Reshaping an antibody against a Dielma fastidiosa PRD domain protein

The binder covers a face of the target where several helices and a long loop present hydrophobic side chains among histidines and charged residues. The target is a PRD domain protein (TIGR03582 family) from Dielma fastidiosa, and the binder is an antibody Fv. All structures and binding outcomes here are computed predictions, not laboratory measurements.

Target sequence: MKLKYLDTILNNSDVSAEVSEEIVRCMKQVDEKLKQLKIEFSDENAEMVFTNHLVALTKRILSKEFIPDLDDSLMEGVSLQAMQLSEELVKDLFESHGCEVNKSELFLVATHIQLYLENRKDGKNNE

Starting antibody: VH: QVQLVQSGAEVKKPGSSVKVSCKASGGSLRYSVVSWVRQAPGQGLEWMGWIILIFGKANYAQKFQGRVIITADESSNTAYMELNSLKSEDTAVYYCAKIDLEKLFISDGGRGLALDIWGQGTMVTVSS VL: DIVLTQTPLSLPVSLGDQASISCRSSQSILSSNGNSYLHWYLQKPGQSPKLLIYKASNRDSGVPDRFSGSGSGTDFTLKISRVEAEDLGVYFCSQVSSSIRLTFGAGTKLELK

Here is the predicted structure of the unmutated complex.
Amino acid sequence: MKLKYLDTILNNSDVSAEVSEEIVRCMKQVDEKLKQLKIEFSDENAEMVFTNHLVALTKRILSKEFIPDLDDSLMEGVSLQAMQLSEELVKDLFESHGCEVNKSELFLVATHIQLYLENRKDGKNNE
Amino acid sequence: QVQLVQSGAEVKKPGSSVKVSCKASGGSLRYSVVSWVRQAPGQGLEWMGWIILIFGKANYAQKFQGRVIITADESSNTAYMELNSLKSEDTAVYYCAKIDLEKLFISDGGRGLALDIWGQGTMVTVSS
Amino acid sequence: DIVLTQTPLSLPVSLGDQASISCRSSQSILSSNGNSYLHWYLQKPGQSPKLLIYKASNRDSGVPDRFSGSGSGTDFTLKISRVEAEDLGVYFCSQVSSSIRLTFGAGTKLELK
């Protein structure tokens, strides 16, 4: 994650100072898990999109107001590996705030992880 | 902003096929769902199916299952719809339109999964 | 299968009139998050459809405030407080399912008397 982007993202948000501090704490924890899982983004734009998403996800977890339920047929578009890595990445983010892991939110996180997995294959395995 | 530009009008004979292209400019379709919608003369809108470009996955309305093939080429930022075994009742304007999944990242549905950008339409006339 | 029934199918008006268009869903489209993913499009003569109202009541960017949407679950209404010439055309309601499958109403033609 680009933690230096957090100030810009949060300055454009209408959140309290306490909420901003909790979001920063959560993003540092997610960033540590990214490092443990050795997940890297292909370019700065992809990393910014991911960072914005995870800030917004954290805000939704704090408010307990999630995206609409999405059908399993959409979720078949991501690999099992992408879903598993995404759950490993954000499970504690949900559970530490008294939430069960929301499947539709997890699917959206998995779109970034699927992109990472595809770029690894194209960039490293096809060289 | 993003614009969707479709291929030109076509006149086809019954039993033939048509392939309509939909190219985006001013932005990427990577995180988009591209839907195909048709409108027969003087009639309403009929959803045909969609493709999610990042996955290359298509989903079809039951009416068109087996006759329509929706594809995309991310490198050219273009989606395609191919309709086979054409009949006179397939005479219609064919639209591509998009939903931006990236909007779900930031909000509870952005514009609510609405078709926010539409192509100009492609007239397909099927006559003997 | 969700069916959207629009009434009326034709709505003759004079400029400056109020207009009201109904869209009724065969079953509730209320999502678990409290939103109804019902959208309104305007198709002007010779043009592609254009998004007007999203999630029942939200105006899209650039849509005049004389347009308002309301409703939840099964019954939805689009209102135009003062019809202008540029408002003439066909209005479609649409719903989006959890698998991002779409359904359209048959349309309501707003036309001059």

Numbering runs sequentially along each chain. Antibody residues are marked VH or VL, and unmarked residues are the target's. Each variant is compared with the parent, the best design so far.

1. How does changing VH leucine 104 to proline affect predicted binding? Result: Negatively. This CDR-H3 leucine only grazes Arg60, Ile67 and Leu108. Proline meets Asn52 instead, the antibody repositions, and VH Phe105 loses Val49, His53 and its backbone hydrogen bond to Arg60. Proline's rigid ring may distort the loop, at a cost that new hydrogen bonds from VH Glu102 do not repay.

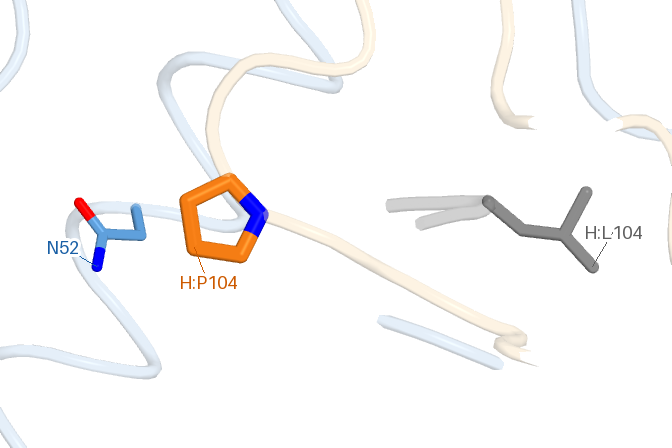
VH leucine 104 to proline near Asn52, with the parent overlaid on the new pose, the old side chain gray, the new one orange and target residues blue. Only one of the repeated predictions is pictured each time, with dashes for its possible hydrogen bonds; the description keeps to bonds found in a majority of the models.

2. Is changing VH aspartate 108 to glutamate predicted to hurt or help binding? Result: Neither, and the parent stays. The CDR-H3 aspartate has no lasting contact, and the longer glutamate just brushes Arg60 and Phe66, apparently too lightly to matter.

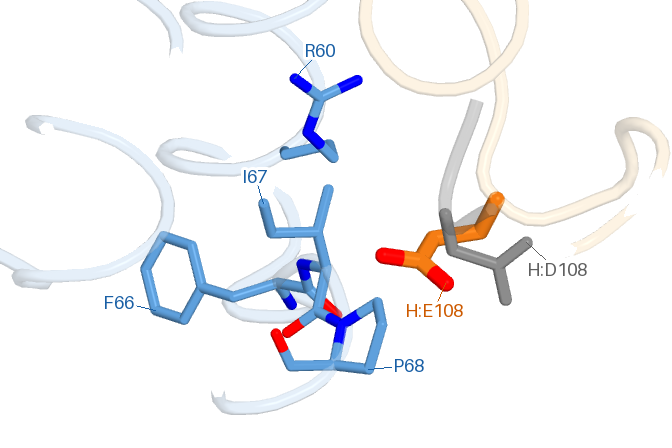
VH aspartate 108 to glutamate, with Arg60, Phe66, Ile67 and Pro68.

3. With VH phenylalanine 105 changed to methionine, is predicted binding weaker or stronger? Result: Stronger, and this becomes the parent. At this CDR-H3 position, methionine gives up Val49 but keeps His53, Leu108, His112 and the backbone bond to Arg60. No contact is added, so its flexible chain may simply fit between these helices more comfortably than a ring.

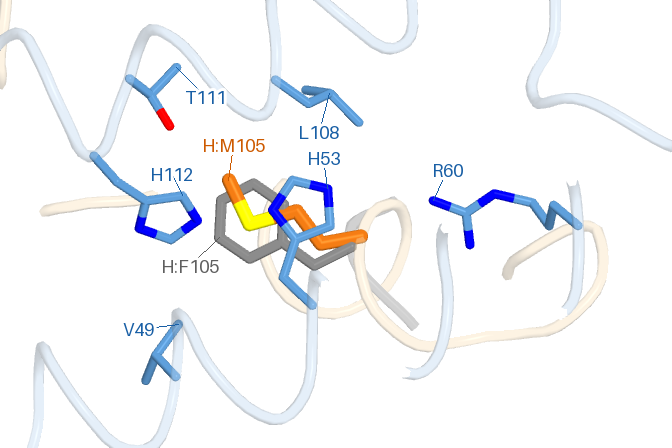
VH phenylalanine 105 to methionine among Val49, His53, Arg60, Leu108, Thr111 and His112.

4. Is the VH methionine 105 to aspartate variant expected to bind worse than the parent? Result: Yes, far worse. Aspartate holds none of methionine's contacts, the antibody sits differently, and VH Leu104 loses Leu108. A short, charged side chain probably can neither fill this site nor reach a useful alternative.

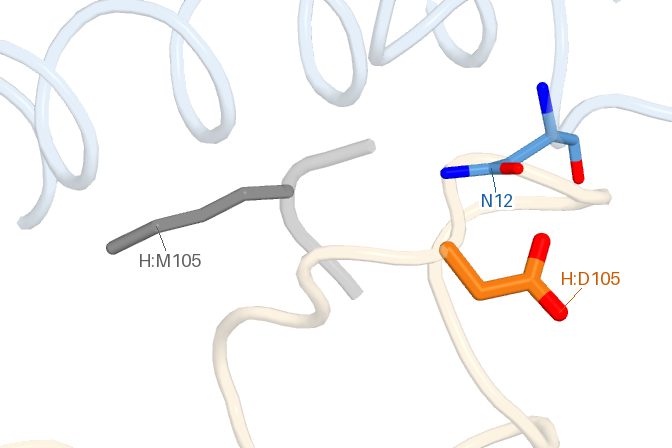
VH methionine 105 to aspartate near Asn12, with the parent overlaid on the new pose.

5. Is the VH isoleucine 106 to serine variant a poorer binder in the prediction? Result: No, an equivalent one, so the parent stays. Isoleucine rests against Asn52, whereas serine makes a backbone hydrogen bond to Arg60. Hydrophobic bulk seems dispensable at this polar spot.

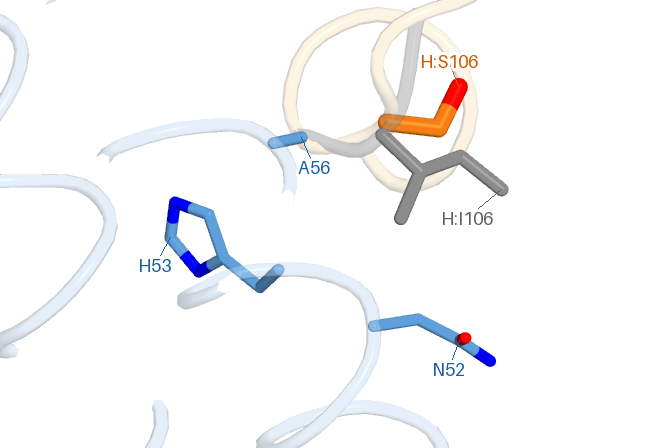
VH isoleucine 106 to serine beside Asn52, His53 and Ala56.

6. What is the predicted impact of changing VH methionine 105 to phenylalanine together with VL serine 98 to glycine? Result: Negative. Phenylalanine regains Val49, while glycine in CDR-L3 keeps the backbone bond to Asp71 but loses Leu70. Undoing variant 3 could explain the decline, so glycine's share cannot be read from this pair.

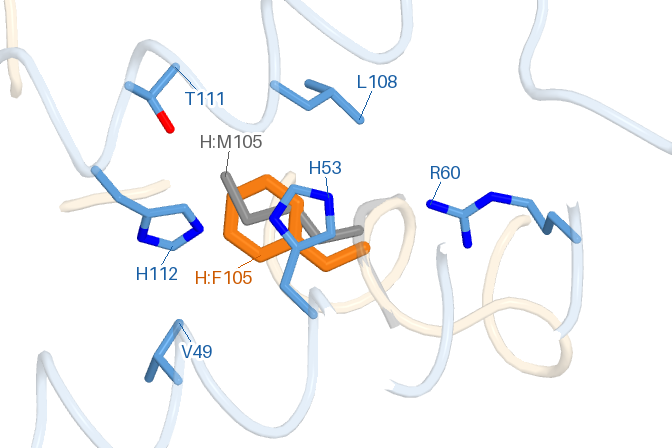
VH methionine 105 to phenylalanine among Val49, His53, Arg60, Leu108, Thr111 and His112.

7. Does changing VH methionine 105 to glutamate hurt or help modelled binding? Result: Neither, and methionine stays. Glutamate abandons methionine's contacts and lies against Ile67, while VH Glu102 gains hydrogen bonds to His53 and His112. This rearrangement may compensate. Given aspartate's result, charge alone does not appear to decide the outcome here.

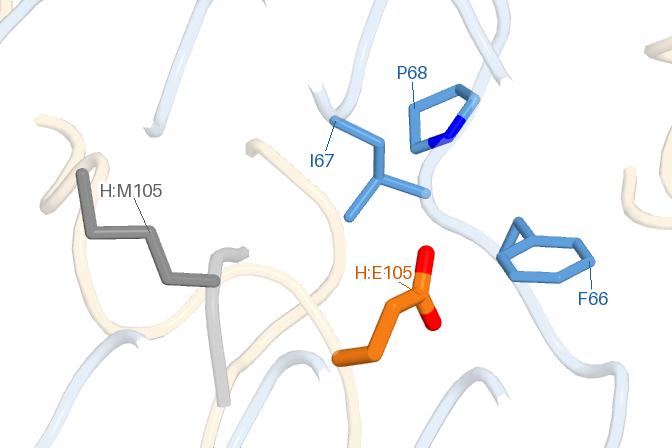
VH methionine 105 to glutamate near Phe66, Ile67 and Pro68, with the parent overlaid on the new pose.

8. Would changing VH phenylalanine 55 to tyrosine weaken or strengthen predicted binding? Result: The two are roughly equal, so the parent stays. The CDR-H2 ring keeps Gly77, Val78 and Gln114 but trades Phe107 and Thr111 for Ser79, and VH Lys57 loses its salt bridge to Glu76. The site seems to accommodate a hydroxyl without rewarding it.

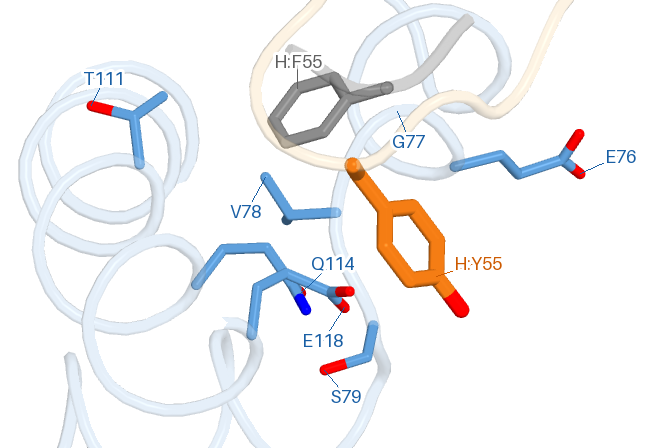
VH phenylalanine 55 to tyrosine, with Gly77, Val78, Ser79, Thr111 and Gln114.

9. Is computed binding worse with VL serine 31 changed to phenylalanine and VL arginine 101 to glutamine? Result: No, it is better, and both changes carry forward. In CDR-L1, serine only skims Pro68 and Asp69, whereas phenylalanine settles against Pro68. VH Met105 also gains Thr111. Aromatic rings pair well with proline, and neither residue at VL 101 engages the target, but the credit cannot be divided between the changes.

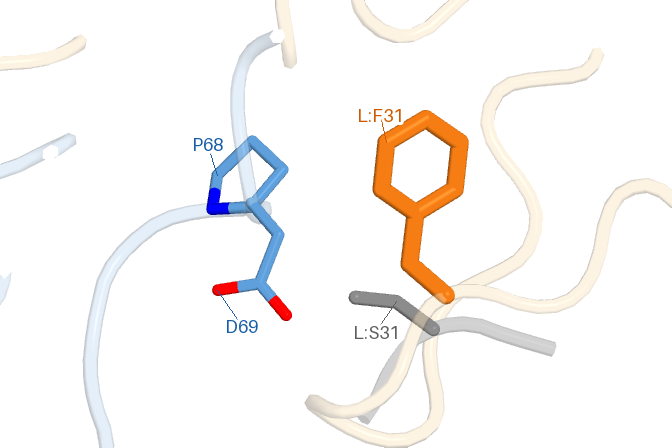
VL serine 31 to phenylalanine beside Pro68 and Asp69.

10. Does changing VH leucine 104 to serine and VL asparagine 33 to phenylalanine make a poorer predicted binder? Result: Yes, a much poorer one. Serine loses leucine's contacts with Ile67 and Leu108. Phenylalanine exchanges a hydrogen bond to the Phe66 backbone for contact with Arg60, Glu65, Phe66 and Ile67. Meanwhile VH Met105 leaves His53, Thr111 and His112. Either lost hydrophobic support or added bulk could be responsible.

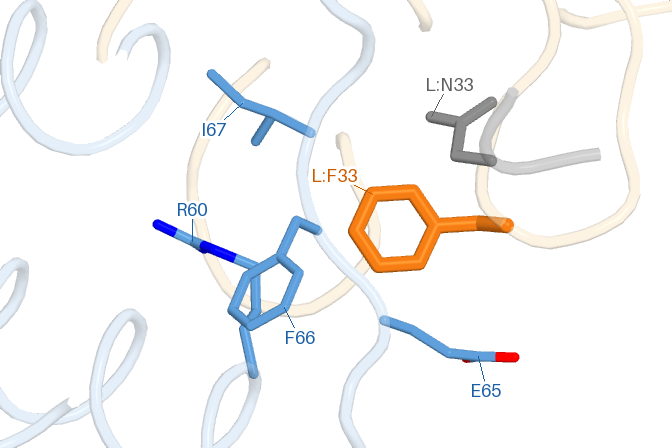
VL asparagine 33 to phenylalanine beside Arg60, Glu65, Phe66 and Ile67, with the parent overlaid on the new pose.

11. What does changing VH methionine 105 to leucine do to predicted binding? Result: It weakens it greatly. Leucine retains His53, Leu108 and the Arg60 bond but misses Thr111 and His112. Like aspartate and phenylalanine, it branches closer to the backbone than methionine or glutamate, which suggests that shape and reach matter more than hydrophobicity alone.

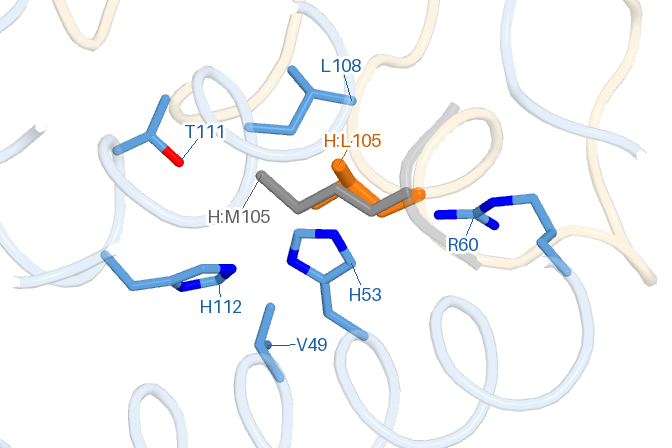
VH methionine 105 to leucine among Val49, His53, Arg60, Leu108, Thr111 and His112.

12. Is changing VL serine 98 to glycine, on its own, expected to hurt or help binding? Result: It hurts badly. The backbone bond to Asp71 survives, but serine's close fit against Leu70 and Asp71 is gone. Glycine may also loosen CDR-L3 where it meets the target's loop.

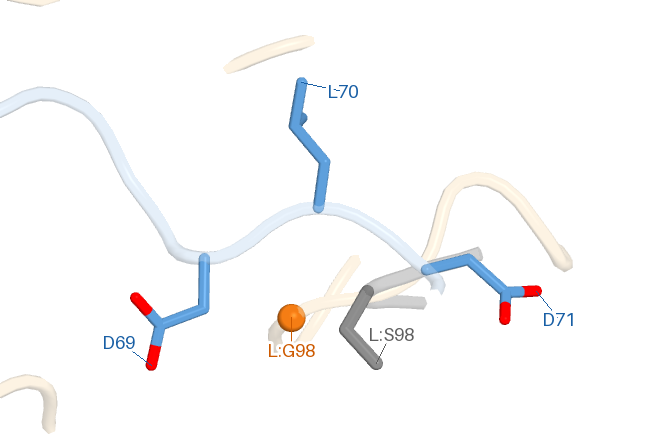
VL serine 98 to glycine beside Asp69, Leu70 and Asp71.

13. Is the VH valine 33 to isoleucine variant predicted to bind more weakly or more strongly? Result: More strongly, and it becomes the parent. Neither residue at this CDR-H1 position holds a contact with the target, though VH Ile54 gains Gln114. The extra carbon might brace CDR-H2, but the contacts offer little explanation.

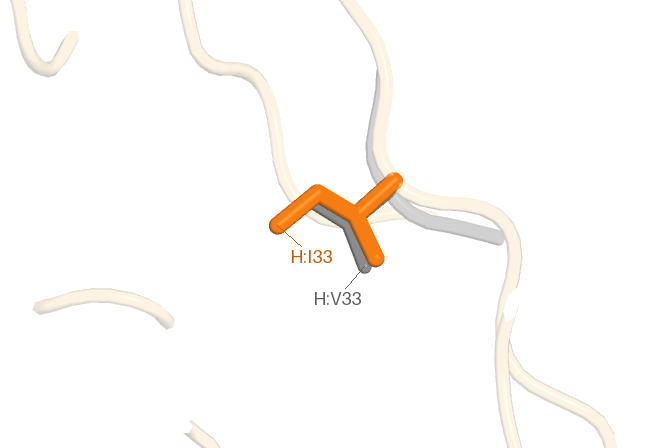
VH valine 33 to isoleucine, with no target residue near enough to show.

14. Is predicted binding worse when VH methionine 105 alone changes to phenylalanine? Result: Yes, worse. The ring gains Val49 but loses Thr111, while VH Ile54 and VH Phe55 both lose Gln114. As in variant 3, the flexible chain seems the better fit.

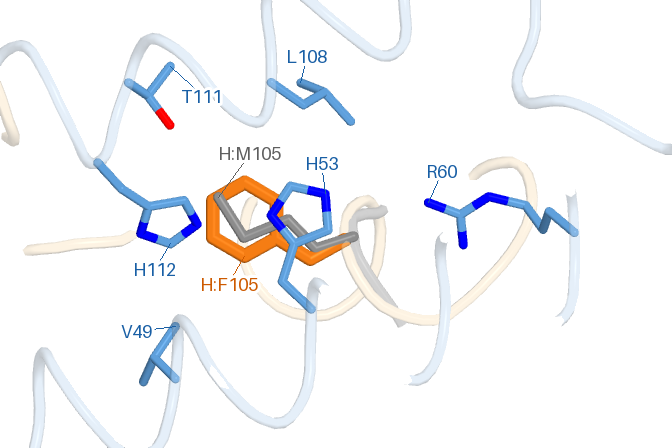
VH methionine 105 to phenylalanine among Val49, His53, Arg60, Leu108, Thr111 and His112.

15. Is the VL isoleucine 100 to alanine variant a poorer binder as modelled? Result: Yes, far poorer. Alanine still touches Leu74, but VL Ser98 loses Leu70 and VL Ser99 loses Asp71. Isoleucine's bulk probably both covers Leu74 and helps seat CDR-L3.

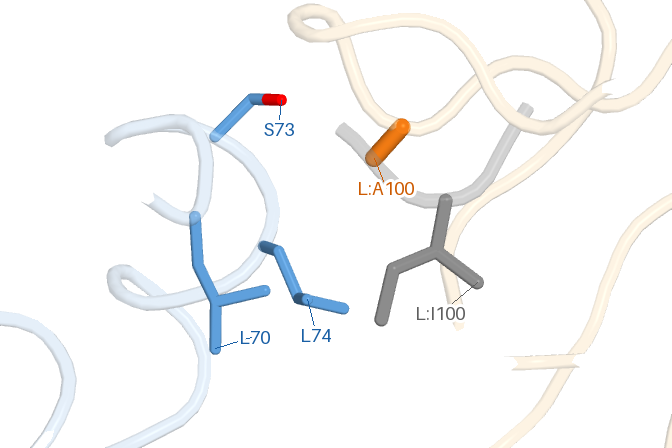
VL isoleucine 100 to alanine beside Leu70, Ser73 and Leu74.

16. How do VH isoleucine 106 to threonine and VL serine 99 to glycine together affect expected binding? Result: Very negatively. Threonine leaves Asn52 and only brushes Ala56 and Arg60, while glycine nearly loses touch with Asp71. The earlier tolerance of serine at VH 106 casts suspicion on the glycine, but neither change is tested alone.

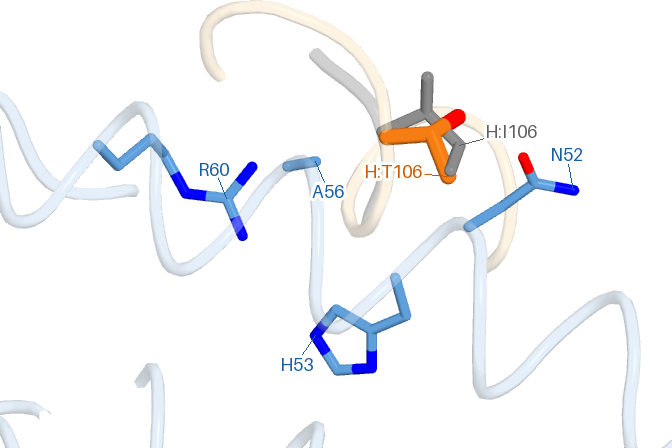
VH isoleucine 106 to threonine beside Asn52, His53, Ala56 and Arg60.

The best design overall is variant 13, which carries VH Ile33, VH Met105, VL Phe31 and VL Gln101. Its interface is confidently modelled, and it is predicted to bind far better than the starting antibody.

Final antibody: VH: QVQLVQSGAEVKKPGSSVKVSCKASGGSLRYSIVSWVRQAPGQGLEWMGWIILIFGKANYAQKFQGRVIITADESSNTAYMELNSLKSEDTAVYYCAKIDLEKLMISDGGRGLALDIWGQGTMVTVSS VL: DIVLTQTPLSLPVSLGDQASISCRSSQSILFSNGNSYLHWYLQKPGQSPKLLIYKASNRDSGVPDRFSGSGSGTDFTLKISRVEAEDLGVYFCSQVSSSIQLTFGAGTKLELK

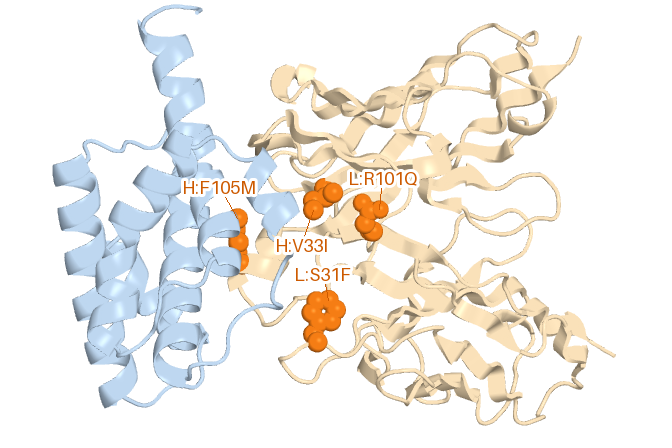
The final complex, with the target pale blue, the antibody pale orange and the changed side chains as orange spheres.

On the target's helices, the predictions favor a long, unbranched side chain at VH 105. Methionine reaches His53, Leu108, Thr111 and His112, while glutamate matches it on an earlier parent through different contacts. Beside it, VH Leu104 covers Ile67 and Leu108, and either phenylalanine or tyrosine suits VH 55 near Val78 and Gln114. Isoleucine is preferred to valine at VH 33, apparently indirectly.

Along the target's loop, they favor VL Phe31 against Pro68, tested only with VL Gln101, serines at VL 98 and 99 against Leu70 and Asp71, and the hydrophobic bulk of VL Ile100 at Leu74. They weigh against proline at VH 104, against aspartate, leucine or phenylalanine at VH 105, and against trimming the CDR-L3 side chains that meet the target.